We start with a nanobody that sits against the DNA-binding domain of a methylated-DNA-protein-cysteine methyltransferase from Luminiphilus syltensis.

Here is the target: MSTLLDPTRVHTVVARIPEGRVASYGQIAELAGYPRRARWIGKVLSAIPSDSALPWHRVIASSGQITCPRAQDAAQRLKAEGVSVSKRRVSLTRYRWQP

And here is our starting binder: QVQLVESGGGLVQAGGSLRLSCTASGYSFTVGTMAWYRQAPGKERELVAAISRSGSTYYADSVKGRFTISRDNTKNTVSLQMDSLKPEDTAVYYCNAYVRFRGSGVSGSFWGQGTQVTVSS

Co-folded model of the target and the binder:
Amino acid sequence: MSTLLDPTRVHTVVARIPEGRVASYGQIAELAGYPRRARWIGKVLSAIPSDSALPWHRVIASSGQITCPRAQDAAQRLKAEGVSVSKRRVSLTRYRWQP
Amino acid sequence: QVQLVESGGGLVQAGGSLRLSCTASGYSFTVGTMAWYRQAPGKERELVAAISRSGSTYYADSVKGRFTISRDNTKNTVSLQMDSLKPEDTAVYYCNAYVRFRGSGVSGSFWGQGTQVTVSS
């Protein structure tokens, strides 16, 4: 059976990120079973509607930068959760999700 | 299913006050951060204030000192006391809540339908 890229596996992992925590695209890729597919994770998350219950805003670049097209919305959501955001950057040292 | 119900909007003169309230109802969840957003005609929705379950607060710079967010964890209610209102505060105000469902541990974000606040000069 060939392995297919399944966005619902990505959604399931992202739904587990607690408020006030963030994960990198690479971390989500590994947890979803698609190691080294971080670019594809970005495509999956960008397709999620802005008003979705899924916490797409908690996924950021490994540099700590908020790089998604909805970066201002994502930054506001993270600030509401008590995450310090400066110039669209979040400290992964301080806020990384450790499941 | 989680349902958020806002109340307390209305028409008020500049310098006046309003108190918004929002209750999260449903079954088998705990409520985390609750927030108020607002959206004026032709503008993007913006975060106004937020409060964590433990009571830590955030305020947008435009409302600091005038608005106070509070919550009642026993009723899952968030309130926004809005004092010294300005015409620029005119918007639809939306309640937002993050929840965690018992059993699954899955989190989700839910929105109310909004309540209109109009501040006349």
């Amino acid at each position: 059976m060939s392995t297919l890229l399944d966005p619902t596996r990505v959604h399931t992992v992202v739904a587990r990120i607690p408020e006030g925590r963030v994960a990198s695209y690479g971390q989500i890729a590994e947890l979803a079973g698609y190691p080294r597919r971080a670019r594809w994770i970005g495509k999956v998350l960008s397709a999620i509607p802005s008003d979705s219950a899924l916490p797409w805003h908690r996924v950021i670049a490994s540099s700590g930068q908020i790089t998604c097209p909805r970066a201002q919305d994502a930054a506001q959501r993270l600030k509401a959760e008590g995450v310090s955001v400066s110039k669209r950057r979040v400290s992964l040292t301080r806020y990384r999700w450790q499941p | 299913q989680v349902q958020l119900v806002e109340s307390g909007g209305g028409l008020v003169q500049a310098g006046g006050s309003l108190r918004l309230s929002c209750t999260a109802s449903g079954y088998s969840f705990t409520v985390g951060t609750m927030a108020w957003y607002r959206q004026a005609p032709g503008k993007e929705r913006e975060l106004v204030a937020a409060i964590s379950r433990s009571g830590s607060t955030y305020y947008a710079d435009s409302v600091k000192g005038r608005f106070t967010i509070s919550r009642d964890n026993t009723k899952n209610t968030v309130s926004l006391q809005m004092d010294s209102l300005k015409p620029e505060d005119t918007a639809v105000y939306y309640c937002n809540a993050y929840v965690r469902f018992r059993g699954s541990g899955v989190s989700g974000s839910f929105w109310g339908q909004g309540t209109q606040v109009t501040v006349s000069s």

Residues are numbered sequentially along each chain, without an antibody numbering scheme. Every structure and binding effect we discuss is computed, not measured.

The binder's CDR3 runs along the target's backbone, with S107 hydrogen bonding to A15 and I17, and S109 to A53. Its Y98 lies against the target's H57, R58 and E81. In CDR1, T33 hydrogen bonds to the target's E19. Framework L47 and CDR2 residues A50 and Y58 cover a target helix at Q76, K79 and A80, while framework R45 sits near the target's like-charged R77.

Each mutant is built on, and compared with, the best design so far, which we'll call the template.

## V31I and S107N

We begin with a pair. V31, in CDR1, makes no lasting target contact, while S107 holds the target's backbone at A15 and I17. The takeaway for V31I with S107N is that predicted binding improves, so both go into the template.

I31 stays clear of the target, and N107 keeps the serine's hydrogen bonds. Binder Y98 gains a hydrogen bond to the target's E81 and leaves H57. This mutant alone can't tell us which replacement deserves the credit.

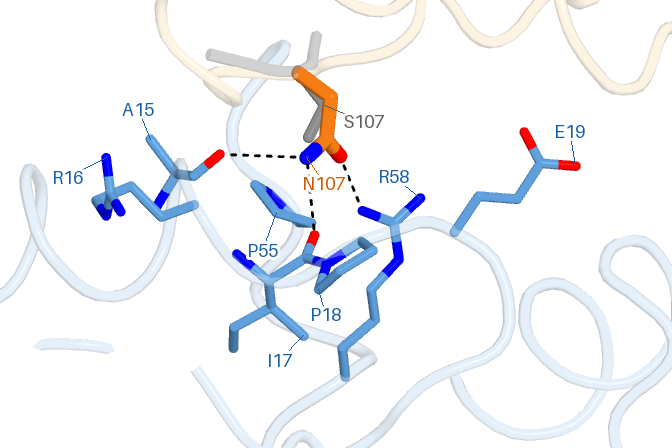
S107N near the target's A15, I17 and R58, with the old side chain gray, the new one orange and target residues blue. These views use one predicted model apiece and draw its polar contacts as dashes; the text goes by what most predictions agree on, which may be fewer bonds.

## G108P

Next door in CDR3, G108 only grazes the target's A53. The G108P replacement leaves predicted affinity about the same, and we keep the glycine.

Proline does rest against A53, and binder V106 now meets the target's R16. But hydrogen bonds are reshuffled: N107, for example, trades the target's I17 backbone for that of E19. The gains and losses may simply cancel.

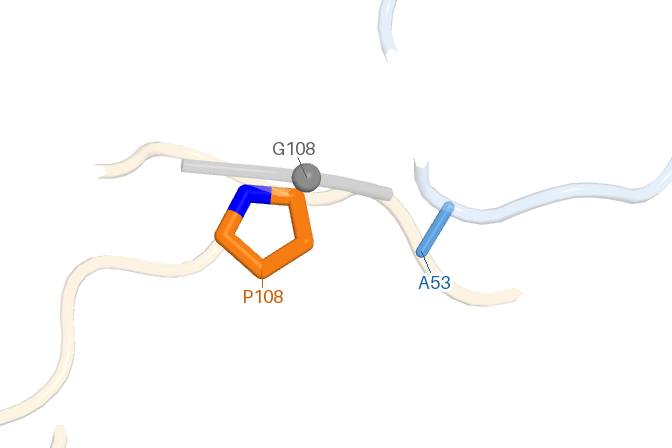
G108P beside the target's A53.

## Y98F

Now take the hydroxyl off Y98, which lies against the target's E19 and E81 and hydrogen bonds to the latter. With Y98F in place, predicted binding is far weaker than for the template.

No reliable pose emerges. Since phenylalanine keeps the ring, we can infer that the hydroxyl matters in this charged pocket.

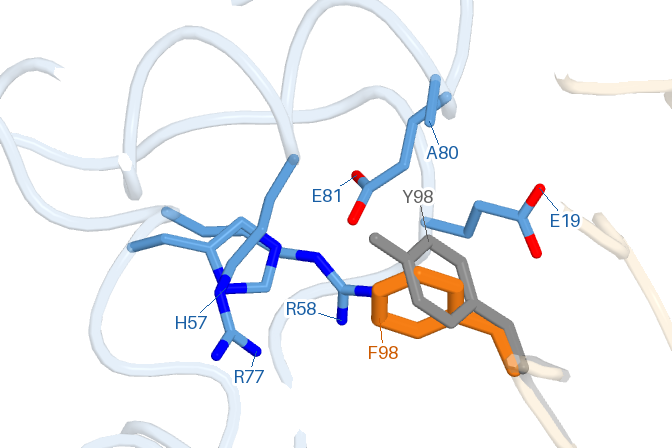
Y98F laid onto the template's pose, near the target's E19, H57, R58 and E81.

## Y58V

Another tyrosine, Y58 in CDR2, leans on the target's K79. As for Y58V, the binder is predicted to bind much worse.

The complex can't be placed with confidence. An aromatic ring offers a broad face to lysine's long side chain, and valine probably falls short of it.

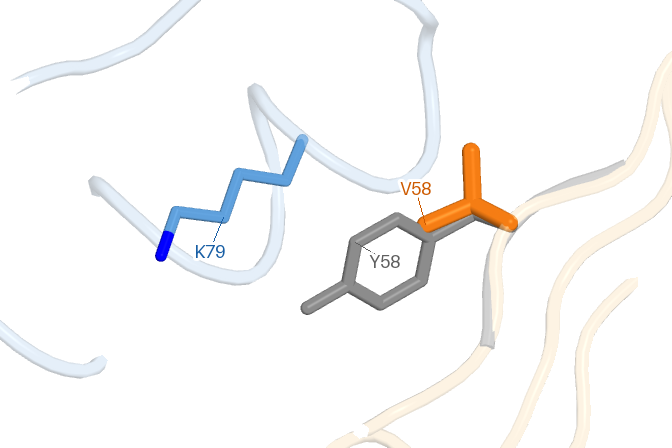
Y58V laid onto the template's pose, beside the target's K79.

## N107F

Back to N107, which hydrogen bonds to the target's backbone at A15 and I17. Putting phenylalanine here seems to hurt predicted binding badly.

We get no trustworthy pose. The ring is bulky and cannot donate a hydrogen bond, which likely suits this polar stretch of backbone poorly.

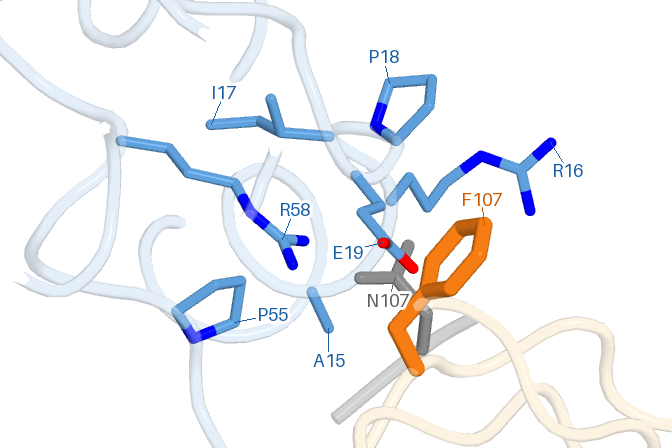
N107F among the target's A15, I17, P55 and R58.

## N107W

Tryptophan can donate a hydrogen bond, so could it take over from N107 at the target's A15 and I17? The takeaway for N107W is that predicted binding deteriorates sharply.

Again the pose is uncertain. The donor is fixed in a large, rigid ring system, which presumably cannot fit where the amide did.

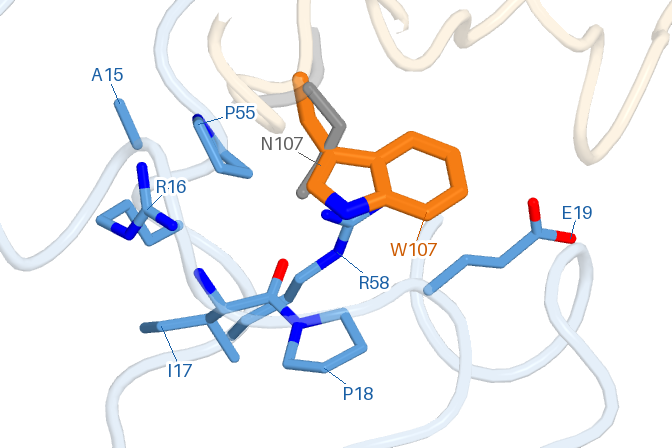
N107W among the target's A15, I17, P55 and R58.

## N107R

Arginine offers flexible donors in place of that same amide and its bonds to the target's backbone. The N107R replacement greatly decreases predicted affinity.

There is no dependable pose to inspect. Arginine may be too long, and it would bring positive charge near the target's R16 and R58.

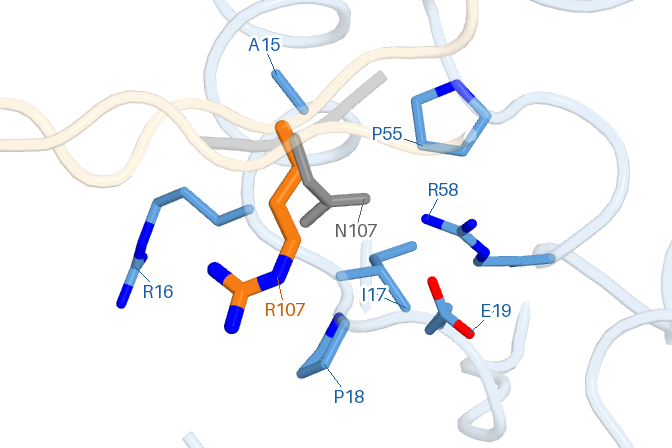
N107R near the target's A15, R16, I17 and R58.

## Y98K and S109G

Here CDR3 changes twice. Y98 contacts the target's E19 and E81, and S109 bonds backbone to backbone with the target's A53. With Y98K and S109G in place, modelled binding is far weaker than for the template.

No convincing pose results. Given Y98F, losing the tyrosine is a plausible cause, even with glutamates nearby for lysine to pair with, but this mutant doesn't separate the replacements.

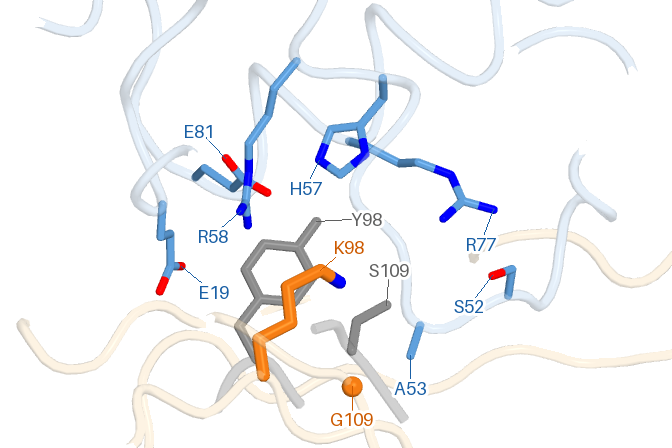
Y98K and S109G with the target's E19, A53, H57 and E81.

## G108N

We return to G108 and its faint touch on the target's A53. As for G108N, the binder is expected to bind much worse.

Asparagine settles against A53, as proline did, so the contacts don't explain the difference. Perhaps a polar amide is a poor partner for alanine's methyl group, where proline's nonpolar ring is acceptable.

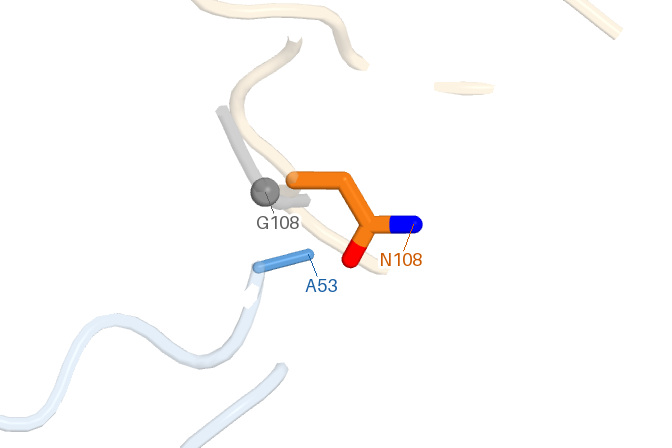
G108N beside the target's A53.

## N107V

Valine is close in size to N107, our link to the target's A15 and I17. In the modelling, N107V seems to harm binding severely.

The pose is unreliable, and excess bulk can hardly be the whole story. Valine is branched and nonpolar, so the site probably needs the right shape and hydrogen bonding too.

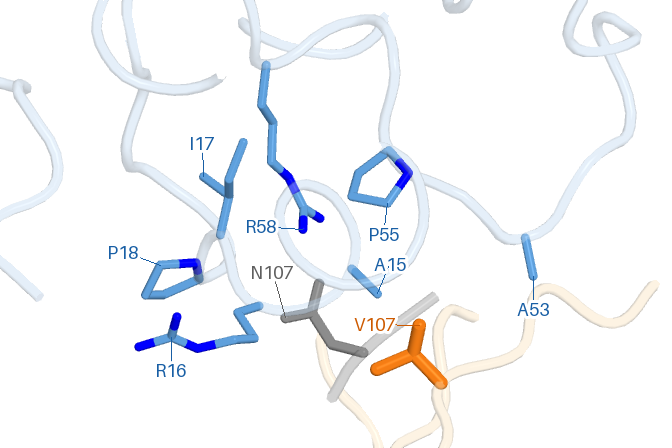
N107V among the target's A15, I17, P55 and R58.

## S52P

Over in CDR2, the binder's S52 has no persistent contact with the target. The takeaway for S52P is that predicted binding improves, and proline joins the template.

It makes no steady contact either. Elsewhere, binder R45 gains a salt bridge to the target's D73, while Y98 loses its hydrogen bond to the target's E81. Proline restricts the backbone, so it may steady CDR2 and slightly adjust how the binder sits.

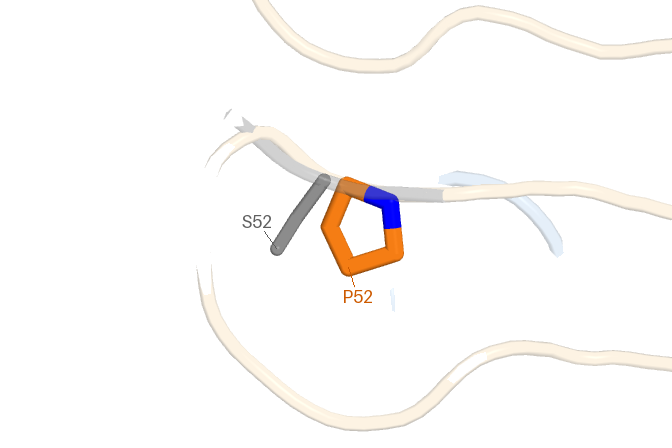
S52P, with no target residue close enough to be drawn.

## V106L and N107S

In this template, V106 just brushes the target's A15, and N107 hydrogen bonds to the target's backbone at A15, R16 and I17. Together, V106L and N107S decrease predicted affinity.

Leucine reaches both A15 and R16, but serine keeps only the backbone-to-backbone bond with A15. The added nonpolar contact apparently doesn't make up for the lost hydrogen bonds, though we are seeing both effects at once.

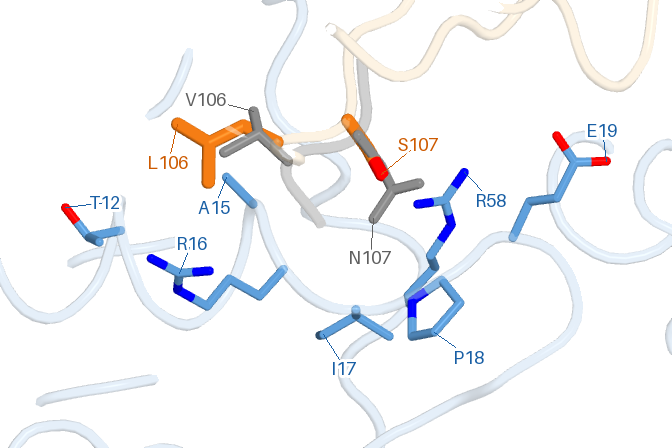
V106L and N107S near the target's T12, A15, R16 and I17.

## G103S

G103 is in CDR3, with no regular target contact. With G103S in place, predicted binding is about the same as for the template, which stays as it is.

Serine also stays off the target, likely why it is tolerated. Binder Y98 regains its bond to the target's E81, and binder R45 loses its salt bridge to D73.

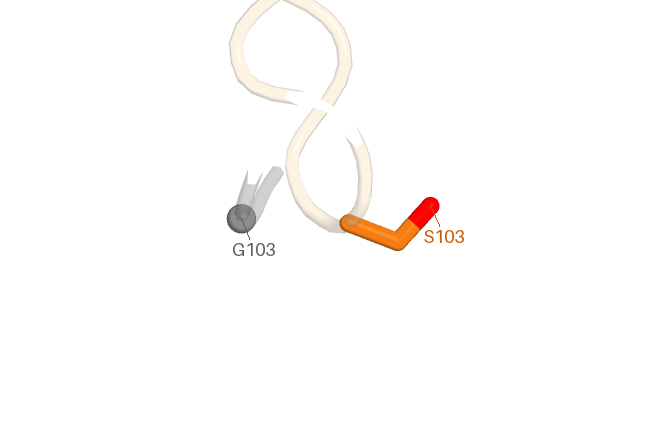
G103S, with no target residue near enough to be drawn.

## G32S

This glycine, in CDR1, lightly touches the target's E19. As for G32S, the binder is predicted to end up binding far worse.

No firm pose is found. Even a small side chain might crowd E19 or bend the loop, disturbing the neighboring binder residue T33.

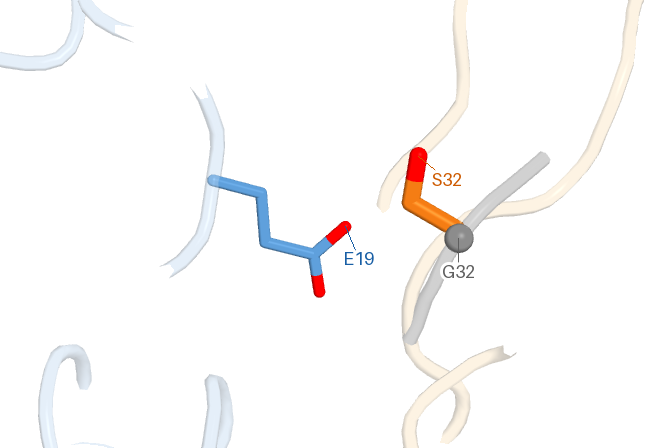
G32S beside the target's E19.

## N107S

Now we try serine alone at N107, whose partners are the target's A15, R16 and I17. The replacement seems to hurt predicted binding a great deal.

Serine keeps hold of A15 and finds the target's R58, as does binder Y98, but the bonds to R16 and I17 are gone. It is probably too short to span that backbone here. This suggests that asparagine drove our first gain, and that V106L softened the loss when paired with serine.

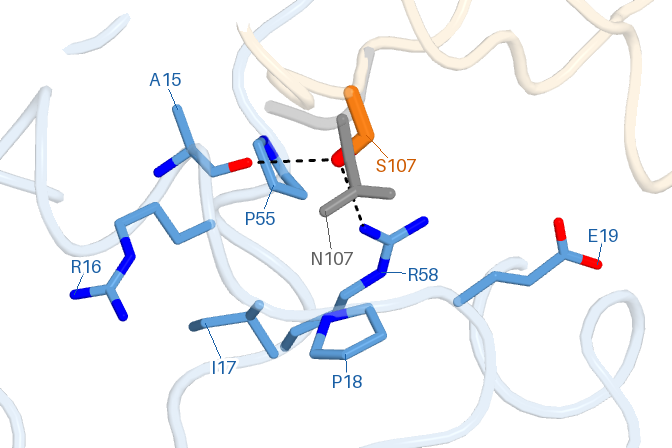
N107S among the target's A15, R16, I17 and R58.

## G32K and N107M

This mutant alters both G32, at the edge of the target's E19, and N107, on the target's backbone from A15 to I17. The takeaway for G32K with N107M is that predicted binding deteriorates steeply.

We have no credible pose. Lysine adds bulk where even serine fared badly, and methionine lacks the amide's donor, so either could be responsible.

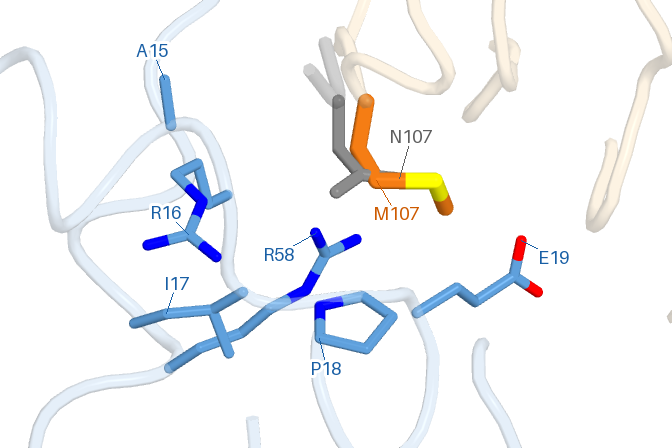
N107M laid onto the template's pose, near the target's A15, R16 and I17.

## S109G

S109 holds the target's A53 through a backbone-to-backbone hydrogen bond. On its own, the S109G replacement greatly increases predicted affinity, and we carry it forward.

That bond needs no side chain, and glycine keeps it. Binder Y98 shifts from the target's E19 and E81 onto P55 and H57, and hydrogen bonds to R77, while binder N107 lets go of the target's R16. Glycine may give the loop room or freedom to seat the tyrosine better. It also points to Y98K as the trouble in the earlier pairing, although the template has changed since.

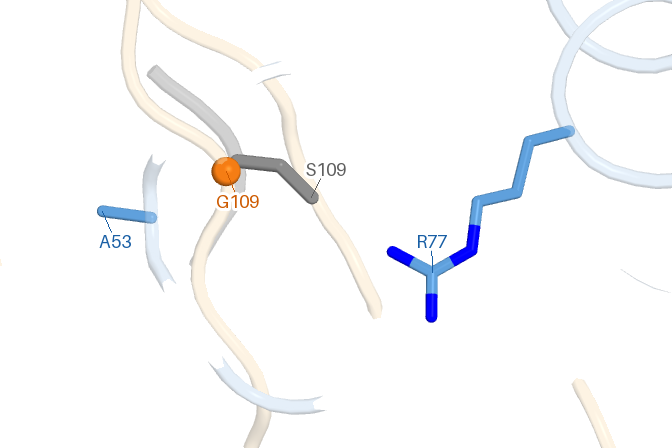
S109G with the target's A53 and R77.

So our best design carries V31I, S52P, S107N and S109G. It has a confidently modelled interface and is predicted to bind far better than the start.

Here is its sequence: QVQLVESGGGLVQAGGSLRLSCTASGYSFTIGTMAWYRQAPGKERELVAAIPRSGSTYYADSVKGRFTISRDNTKNTVSLQMDSLKPEDTAVYYCNAYVRFRGSGVNGGFWGQGTQVTVSS

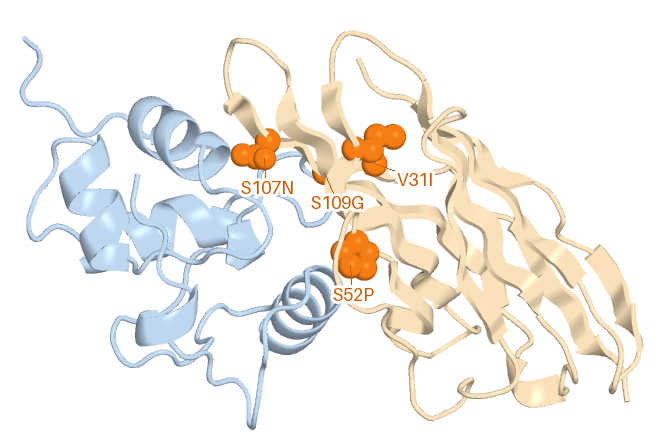
The whole final complex, with the target pale blue, the binder pale orange and side chains that differ from the start as orange spheres.

What does this target want? The predictions favor a CDR3 that grips its exposed backbone. That means asparagine at binder position 107, bonding to the target's A15 and I17, supported by S104's backbone at the target's R16. It means glycine at 109, bonding to the target's A53, with binder F110 resting alongside. And it means tyrosine at 98, its ring against the target's P55 and H57, with hydrogen bonds to H57 and R77.

Outside CDR3, the modelled interface uses polar T33 at the target's E19, nonpolar L47 and A50 around the target's A80, and positive R45 at the target's D73. The predictions also favor proline at binder position 52 and keeping Y58, although neither is among the final design's main contacts.

They argue against adding a side chain at binder position 32, putting asparagine at 108, removing the hydroxyl at 98, or making 107 bulkier, nonpolar or shorter. On this surface, they favor well-placed hydrogen bonds and a loop shaped to deliver them.